# Minibinder replacements against an Ammoniphilus DUF3846 protein

The target is a DUF3846 domain-containing protein from Ammoniphilus.

Target sequence: MIKIMLKLPGQEQADPREVKSVQDLEKLMEGEFELTEDDQLPGIYILVNEEARGVKAHNFTIQSEGAHDWVYGPSVMLAMQDDQATSLTEQQIEQIHAYFASARMYK

Starting binder: SGLEAYRAFRADLRQFFRERYGDDAPAARAQRTGASMRAFQRWLAERGISLEPYLEALRNLIPQ

A model of the two together, with the target as the first chain:
Amino acid sequence: MIKIMLKLPGQEQADPREVKSVQDLEKLMEGEFELTEDDQLPGIYILVNEEARGVKAHNFTIQSEGAHDWVYGPSVMLAMQDDQATSLTEQQIEQIHAYFASARMYK
Amino acid sequence: SGLEAYRAFRADLRQFFRERYGDDAPAARAQRTGASMRAFQRWLAERGISLEPYLEALRNLIPQ
Repeated sequence: MIKIMLKLPGQEQADPREVKSVQDLEKLMEGEFELTEDDQLPGIYILVNEEARGVKAHNFTIQSEGAHDWVYGPSVMLAMQDDQATSLTEQQIEQIHAYFASARMYK
Repeated sequence: SGLEAYRAFRADLRQFFRERYGDDAPAARAQRTGASMRAFQRWLAERGISLEPYLEALRNLIPQ
């Protein structure tokens, strides 16, 4: 079981979940997904479903490599080690909490 | 490696986005859609770029 955070459209914060397979991730994401990053969350990776763009609700905005981008539909945040997902640490969970708290201030 | 495959995919996606929509046009970033992702896949195919390394990395994302 890998501890991840799930951010849903309309929710102010992400919620903890545990997953054991890519299939669990696909269910949470409501489809296939891509992996991206936010410049303010080093070491934390953000799953996005690009097929949700223009079809599902806007979720939040990221800044990746100095450019803004929009995330639609459900999004999972996870940590990685040795090119595989690993559980988020308590510090990383707090970073995600602070990230969404501050993002609310300028959205 | 898997992380390298994810980053290569993003670099290709950003290259495609720049060629088709331009980097300095804010409205161009809002044009990312499911249709534009299918166009991206065709753009890769035209250049002989395989998605298999990226797809393999995704399949192995969660340790068994």

All structures and binding effects here are computed, not observed.

## Phe57 and Val62

Problem: The binder takes phenylalanine in place of Ala57, a helix 4 residue without lasting contacts, and valine in place of Ile62, which meets target Ile2, Lys20, Ser21, Val22 and Leu25. How does the interaction change?

Solution: The predicted interaction is greatly enhanced, making this the running best. Phe57 rests against target Leu35, Met80 and Asp83, while Val62 gives up only Ile2. The ring plausibly covers greasy surface that alanine cannot reach, though neither replacement is tested alone.

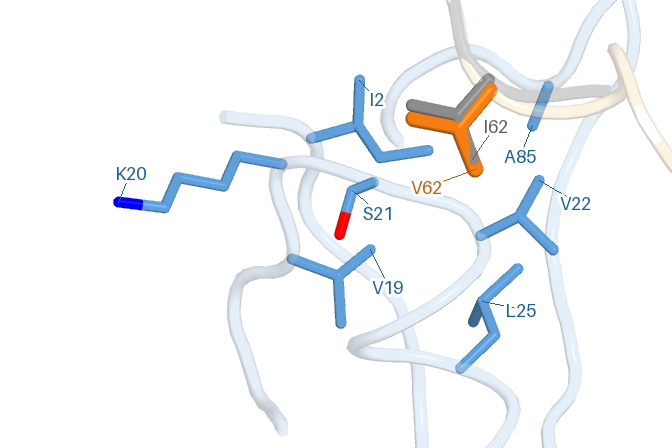
Valine (orange) in place of binder Ile62 (gray), with target Ile2, Val22 and Leu25 (blue). In every panel, a dashed line is a polar contact in that particular model; the discussion ignores those that don't recur across predictions.

## Glu3 and Glu6

Problem: Binder helix 1 takes glutamate in place of Leu3, which contacts target Tyr45, Met80 and Asp83, and of Tyr6, which contacts target Leu35, Thr36, Glu37 and Tyr45. Does this help or harm?

Solution: It harms predicted binding greatly, leaving no reliable placement. Carboxylates probably suit neither this hydrophobic patch nor its acidic rim.

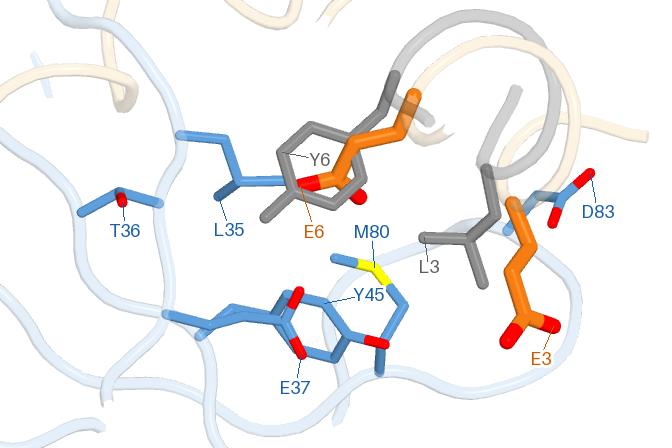
Glutamate in place of binder Leu3 and Tyr6, overlaid on the earlier pose, with target Glu37, Tyr45 and Asp83.

## Asn2 and Tyr60

Problem: The binder takes asparagine in place of Gly2 and tyrosine in place of Asn60, whose backbones hydrogen-bond to target Asp83 and Gln84, respectively. Does binding suffer?

Solution: Yes, predicted binding suffers greatly. These bonds persist and Asn2 leans on target Asp83, but binder Leu3 loses target Met80 and Asp83. A side chain at position 2 may crowd the helix tip.

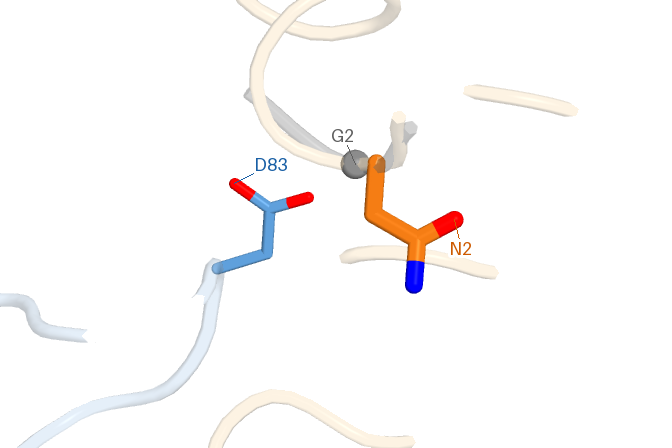
Asparagine in place of binder Gly2, with target Asp83.

## Phe54 and Asp63

Problem: The binder takes phenylalanine in place of Tyr54, which hydrogen-bonds to target Glu34 and the Leu35 backbone, and aspartate in place of Pro63, which rests on target Gln84. Would it lose grip?

Solution: Yes, its predicted grip loosens. Phe54 lies against target Glu34 without hydrogen bonding, and Asp63 trades packing for a backbone bond to target Gln84. The missing hydroxyl is a plausible cause.

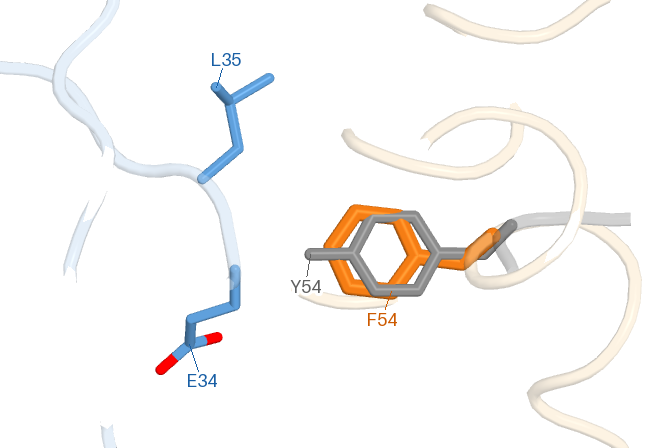
Phenylalanine in place of binder Tyr54, with target Glu34 and Leu35.

## Leu6 and Glu29

Problem: The binder takes leucine in place of Tyr6, which spans its patch and hydrogen-bonds to target Glu37, and glutamate in place of Arg29, which grazes target Glu65. Is binding strengthened or weakened?

Solution: It is predicted to weaken. Leu6 keeps target Leu35 and Tyr45 but loses Thr36 and Glu37, probably for lack of reach and a hydroxyl. Glu29 brushes target Arg53, Trp70 and the like-charged Asp69.

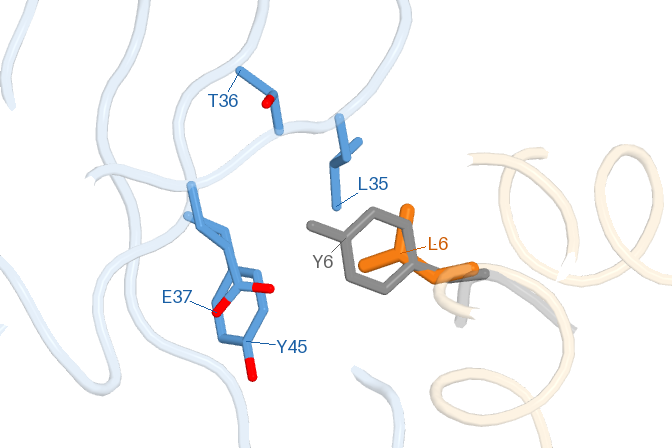
Leucine in place of binder Tyr6, with target Leu35, Thr36, Glu37 and Tyr45.

## Leu37 and Leu62

Problem: The binder takes leucine in place of Met37, now without lasting contacts in helix 3, and of Val62, which lies along target Lys20, Ser21, Val22 and Leu25. How does the interaction change?

Solution: The predicted interaction is essentially unaltered, and the running best stays. Leu37 skims target Glu50, and Leu62 exchanges target Lys20 for Ile2. Position 62 seems to accept various branched hydrophobic side chains.

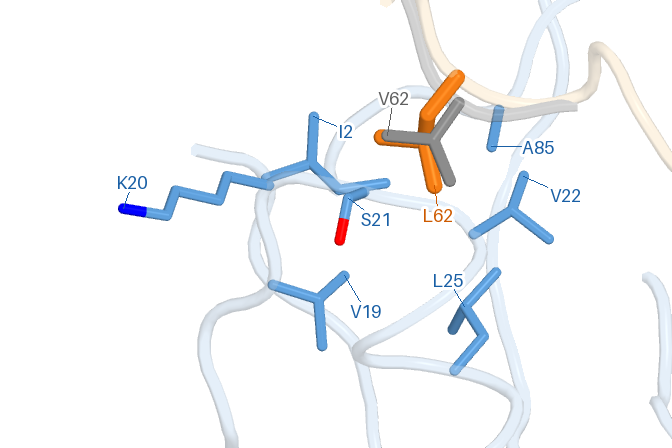
Leucine in place of binder Val62, with target Ile2, Val22 and Leu25.

## Lys3 and Ala62

Problem: The binder takes lysine in place of Leu3, seated against target Tyr45 and Met80, and alanine in place of Val62, against target Val22 and Leu25. Does this help or harm?

Solution: It harms predicted binding severely, and the placement becomes uncertain. Adding charge to one hydrophobic contact while shrinking another probably undermines both ends of the binder.

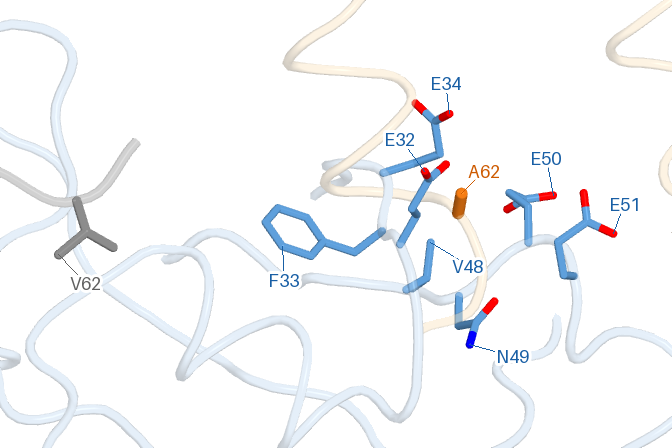
Alanine in place of binder Val62, overlaid on the earlier pose, with target Phe33, Glu34 and Glu50.

## Pro32 and Leu62

Problem: The binder takes proline in place of Arg32, a loop residue salt-bridged to target Glu50 and Asp69 beside Arg53, and leucine in place of Val62, against target Val22 and Leu25. Does binding suffer?

Solution: Yes, predicted binding suffers. Pro32 only brushes target Arg53 and Gly54, while Leu62 keeps valine's contacts and adds target Ile2. Since Leu62 appears in a neutral variant, the lost salt bridges are the likelier cause.

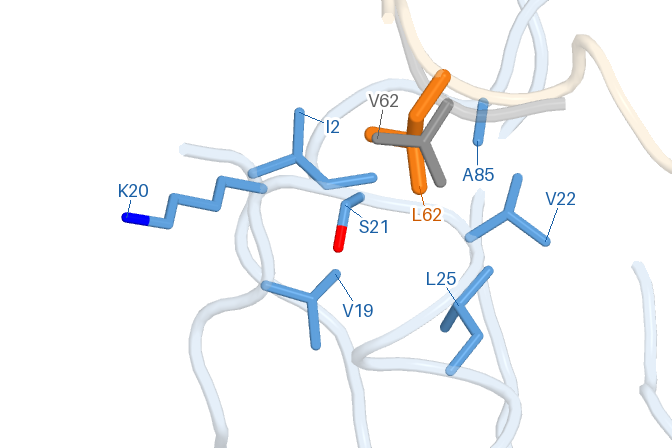
Leucine in place of binder Val62, with target Lys20, Val22 and Leu25.

## Tyr29 and Glu31

Problem: Binder helix 2 takes tyrosine in place of Arg29 and glutamate in place of Gln31, which graze target Glu65 and Trp70, respectively. Would it lose grip?

Solution: No, its predicted grip tightens, and this becomes the running best. Tyr29 settles against target Asp69, while Glu31 still only skims target Trp70. The ring may offer steadier packing than flexible arginine, though the credit cannot be divided.

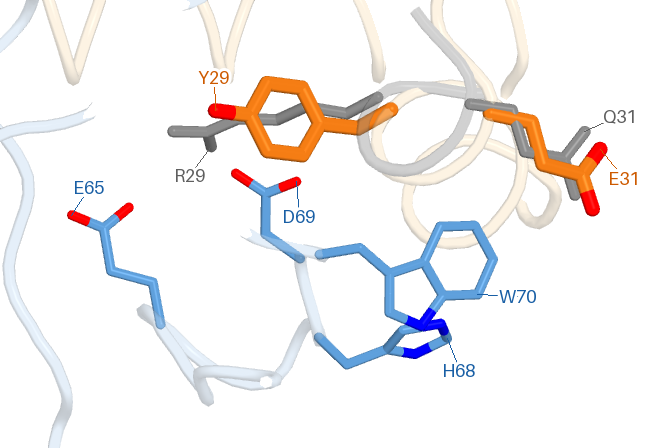
Tyrosine in place of binder Arg29 and glutamate in place of Gln31, with target Glu65, Asp69 and Trp70.

## Phe10 and Ser30

Problem: The binder takes phenylalanine in place of Arg10, hydrogen-bonded to target Ser64, and serine in place of Ala30, which touches target His68 and bonds through its backbone to target Arg53. Is binding strengthened or weakened?

Solution: It is predicted to weaken greatly. Phe10 meets target Glu34 instead, and Ser30 makes only glancing contacts. Binder Arg14 loses its salt bridge to target Glu65, and binder Tyr29 leaves target Asp69, suggesting that this whole side shifts.

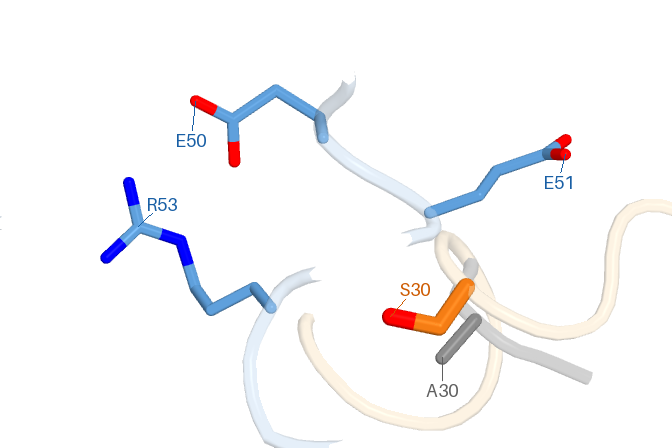
Serine in place of binder Ala30, old binder overlaid on the new pose, with target Glu50, Glu51 and Arg53.

## Phe3 and His6

Problem: The binder takes phenylalanine in place of Leu3 and histidine in place of Tyr6, which together cover target Leu35, Thr36, Glu37, Tyr45, Met80 and Asp83. How does the interaction change?

Solution: The predicted interaction is greatly diminished. Phe3 keeps target Tyr45 and forms a backbone bond to Asp83 but loses Met80; His6 retains only target Leu35. Shape and reach appear to matter more than aromatic character.

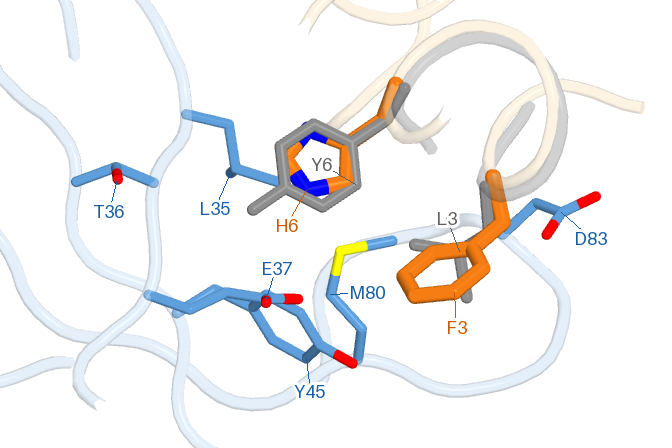
Phenylalanine in place of binder Leu3 and histidine in place of Tyr6, with target Leu35, Tyr45 and Met80.

## Gly29 and Ile30

Problem: The binder takes glycine in place of Tyr29, against target Asp69, and isoleucine in place of Ala30, against target Arg53 and His68. Does this help or harm?

Solution: It harms predicted binding greatly. Gly29 holds no lasting contact, and Ile30 meets target Trp70 instead of alanine's partners. Glycine may destabilize helix 2, and position 30 may fit little besides a methyl group.

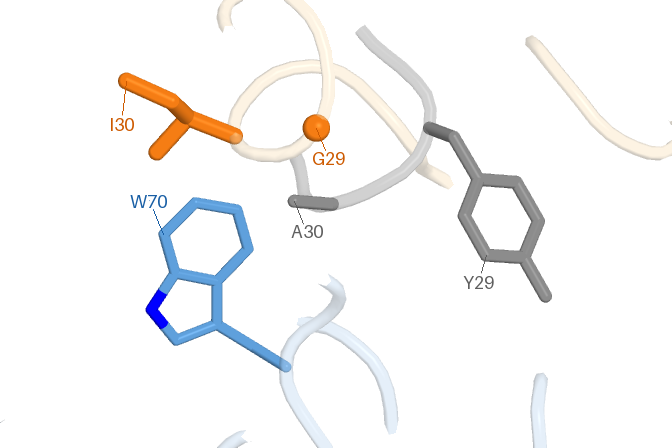
Glycine in place of binder Tyr29 and isoleucine in place of Ala30, old binder overlaid on the new pose, with target Trp70.

## Arg31 and Gly58

Problem: The binder takes arginine in place of Glu31, which skims target Trp70, and glycine in place of Leu58, which brushes target Val22, Phe33, Glu34 and Leu35. Does binding suffer?

Solution: Yes, predicted binding suffers greatly. Arg31 lies against target Trp70, and Gly58 only grazes target Val22. These contacts explain little; glycine may unsettle helix 4.

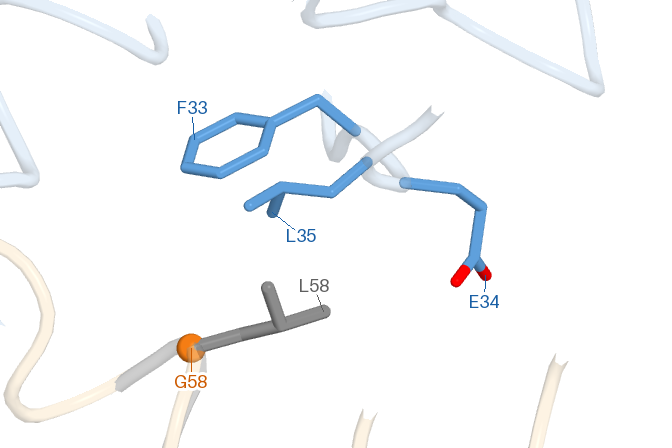
Glycine in place of binder Leu58, with target Phe33, Glu34 and Leu35.

## Ser30 and Trp32

Problem: The binder takes serine in place of Ala30, against target Arg53 and His68, and tryptophan in place of Arg32, salt-bridged to target Glu50 and Asp69. Would it lose grip?

Solution: Yes, its predicted grip loosens greatly. Ser30 again loses alanine's backbone bond and packing. Trp32 rests on target Arg53 but, like proline, cannot form salt bridges, so both replacements may contribute.

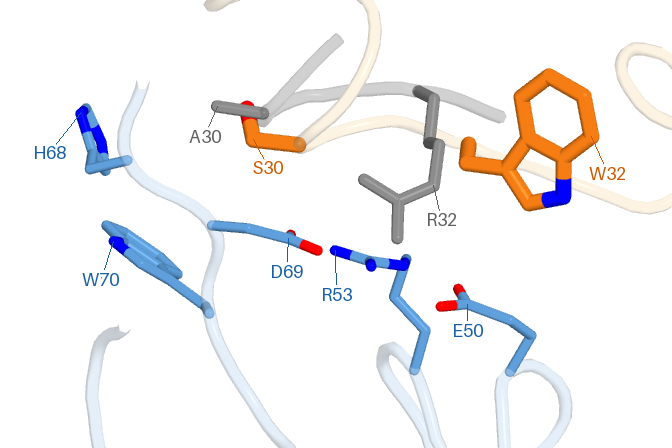
Serine in place of binder Ala30 and tryptophan in place of Arg32, with target Glu50, Arg53 and Asp69.

## Ala58 and Tyr61

Problem: The binder takes alanine in place of Leu58, light against target Phe33, and tyrosine in place of Leu61, which contacts target Phe33, Met80 and Ala85 and pairs backbones with Ala85. Is binding strengthened or weakened?

Solution: It is predicted to weaken greatly, with no dependable pose. Tyrosine may be too large for this hydrophobic site, and shortening Leu58 may again remove support.

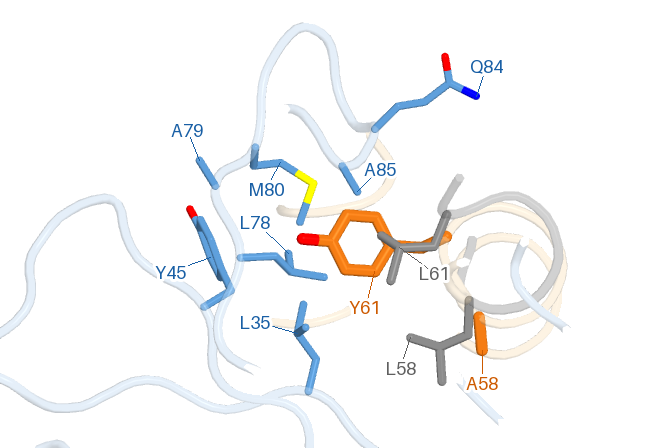
Alanine in place of binder Leu58 and tyrosine in place of Leu61, overlaid on the earlier pose, with target Leu35, Met80 and Ala85.

## Gln26 and His54

Problem: The binder takes glutamine in place of Pro26, which grazes target Ala67, and histidine in place of Tyr54, hydrogen-bonded to target Glu34 and Leu35. How does the interaction change?

Solution: The predicted interaction is greatly diminished. Gln26 hydrogen-bonds to target Asp69, but His54 holds no lasting contact, and binder Tyr6 loses its bond to target Glu37. Histidine is probably too short to substitute for tyrosine's hydroxyl.

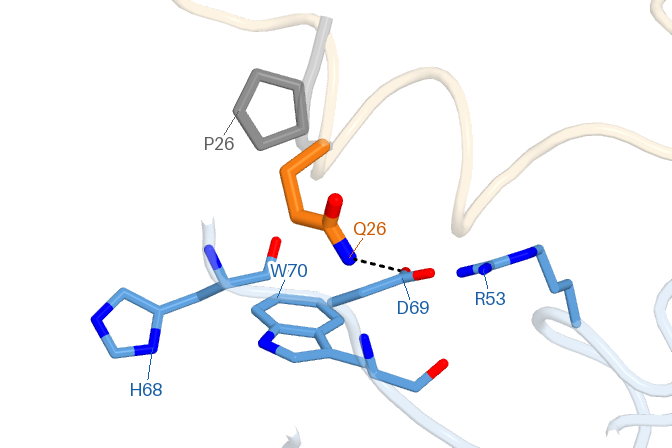
Glutamine in place of binder Pro26, old binder overlaid on the new pose, with target Arg53 and Asp69.

## Glu6 and Asn9

Problem: The binder takes glutamate in place of Tyr6, spanning target Leu35, Thr36, Glu37 and Tyr45, and asparagine in place of Phe9, which skims target Glu34. Does this help or harm?

Solution: It harms predicted binding greatly, and no trustworthy placement emerges. Glu6 would likely repel target Glu37, and losing Phe9 may loosen the binder's own packing.

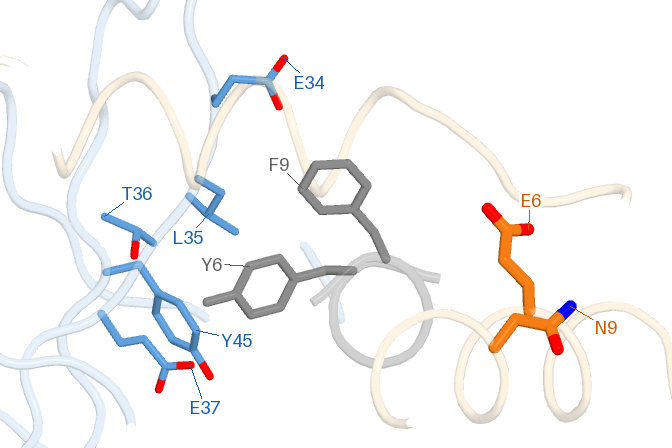
Glutamate in place of binder Tyr6 and asparagine in place of Phe9, overlaid on the earlier pose, with target Glu34, Glu37 and Tyr45.

## What the target wants

The best design carries Tyr29, Glu31, Phe57 and Val62. Its modelled interface is confident, and it is predicted to bind far better than the start.

Final binder: SGLEAYRAFRADLRQFFRERYGDDAPAAYAERTGASMRAFQRWLAERGISLEPYLEFLRNLVPQ

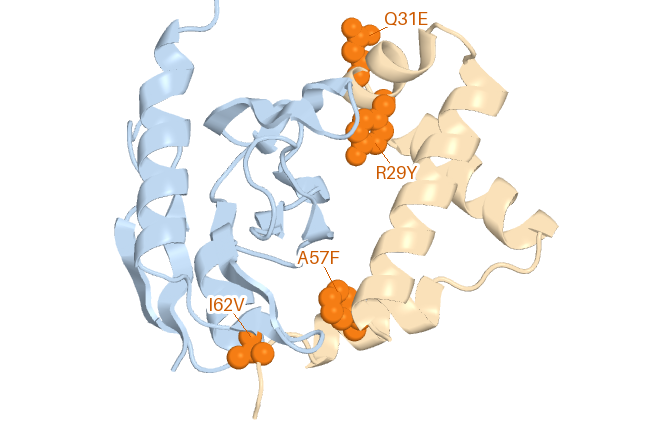
The final complex, with the target pale blue, the binder pale orange and the changed side chains as orange spheres.

Because replacements come in pairs, each preference is an inference. The predictions favor hydrophobic cover for target Phe33, Leu35, Tyr45 and Met80, supplied by binder Leu3, Phe57 and Leu61 with Leu58 alongside. Target Val22 and Leu25 suit a branched hydrophobic side chain at binder position 62. Binder positions 6 and 54 favor tyrosine, which both packs and hydrogen-bonds near target Glu37 and Glu34.

On the polar side, the predictions favor binder Arg10 and Arg14 toward target Ser64 and Glu65, Arg32 toward target Glu50 and Asp69, and Tyr29 beside a small Ala30. They disfavor charge at binder positions 3 and 6, glycine within helices 2 and 4, shortening Leu58, and extra bulk at positions 2, 30 and 61.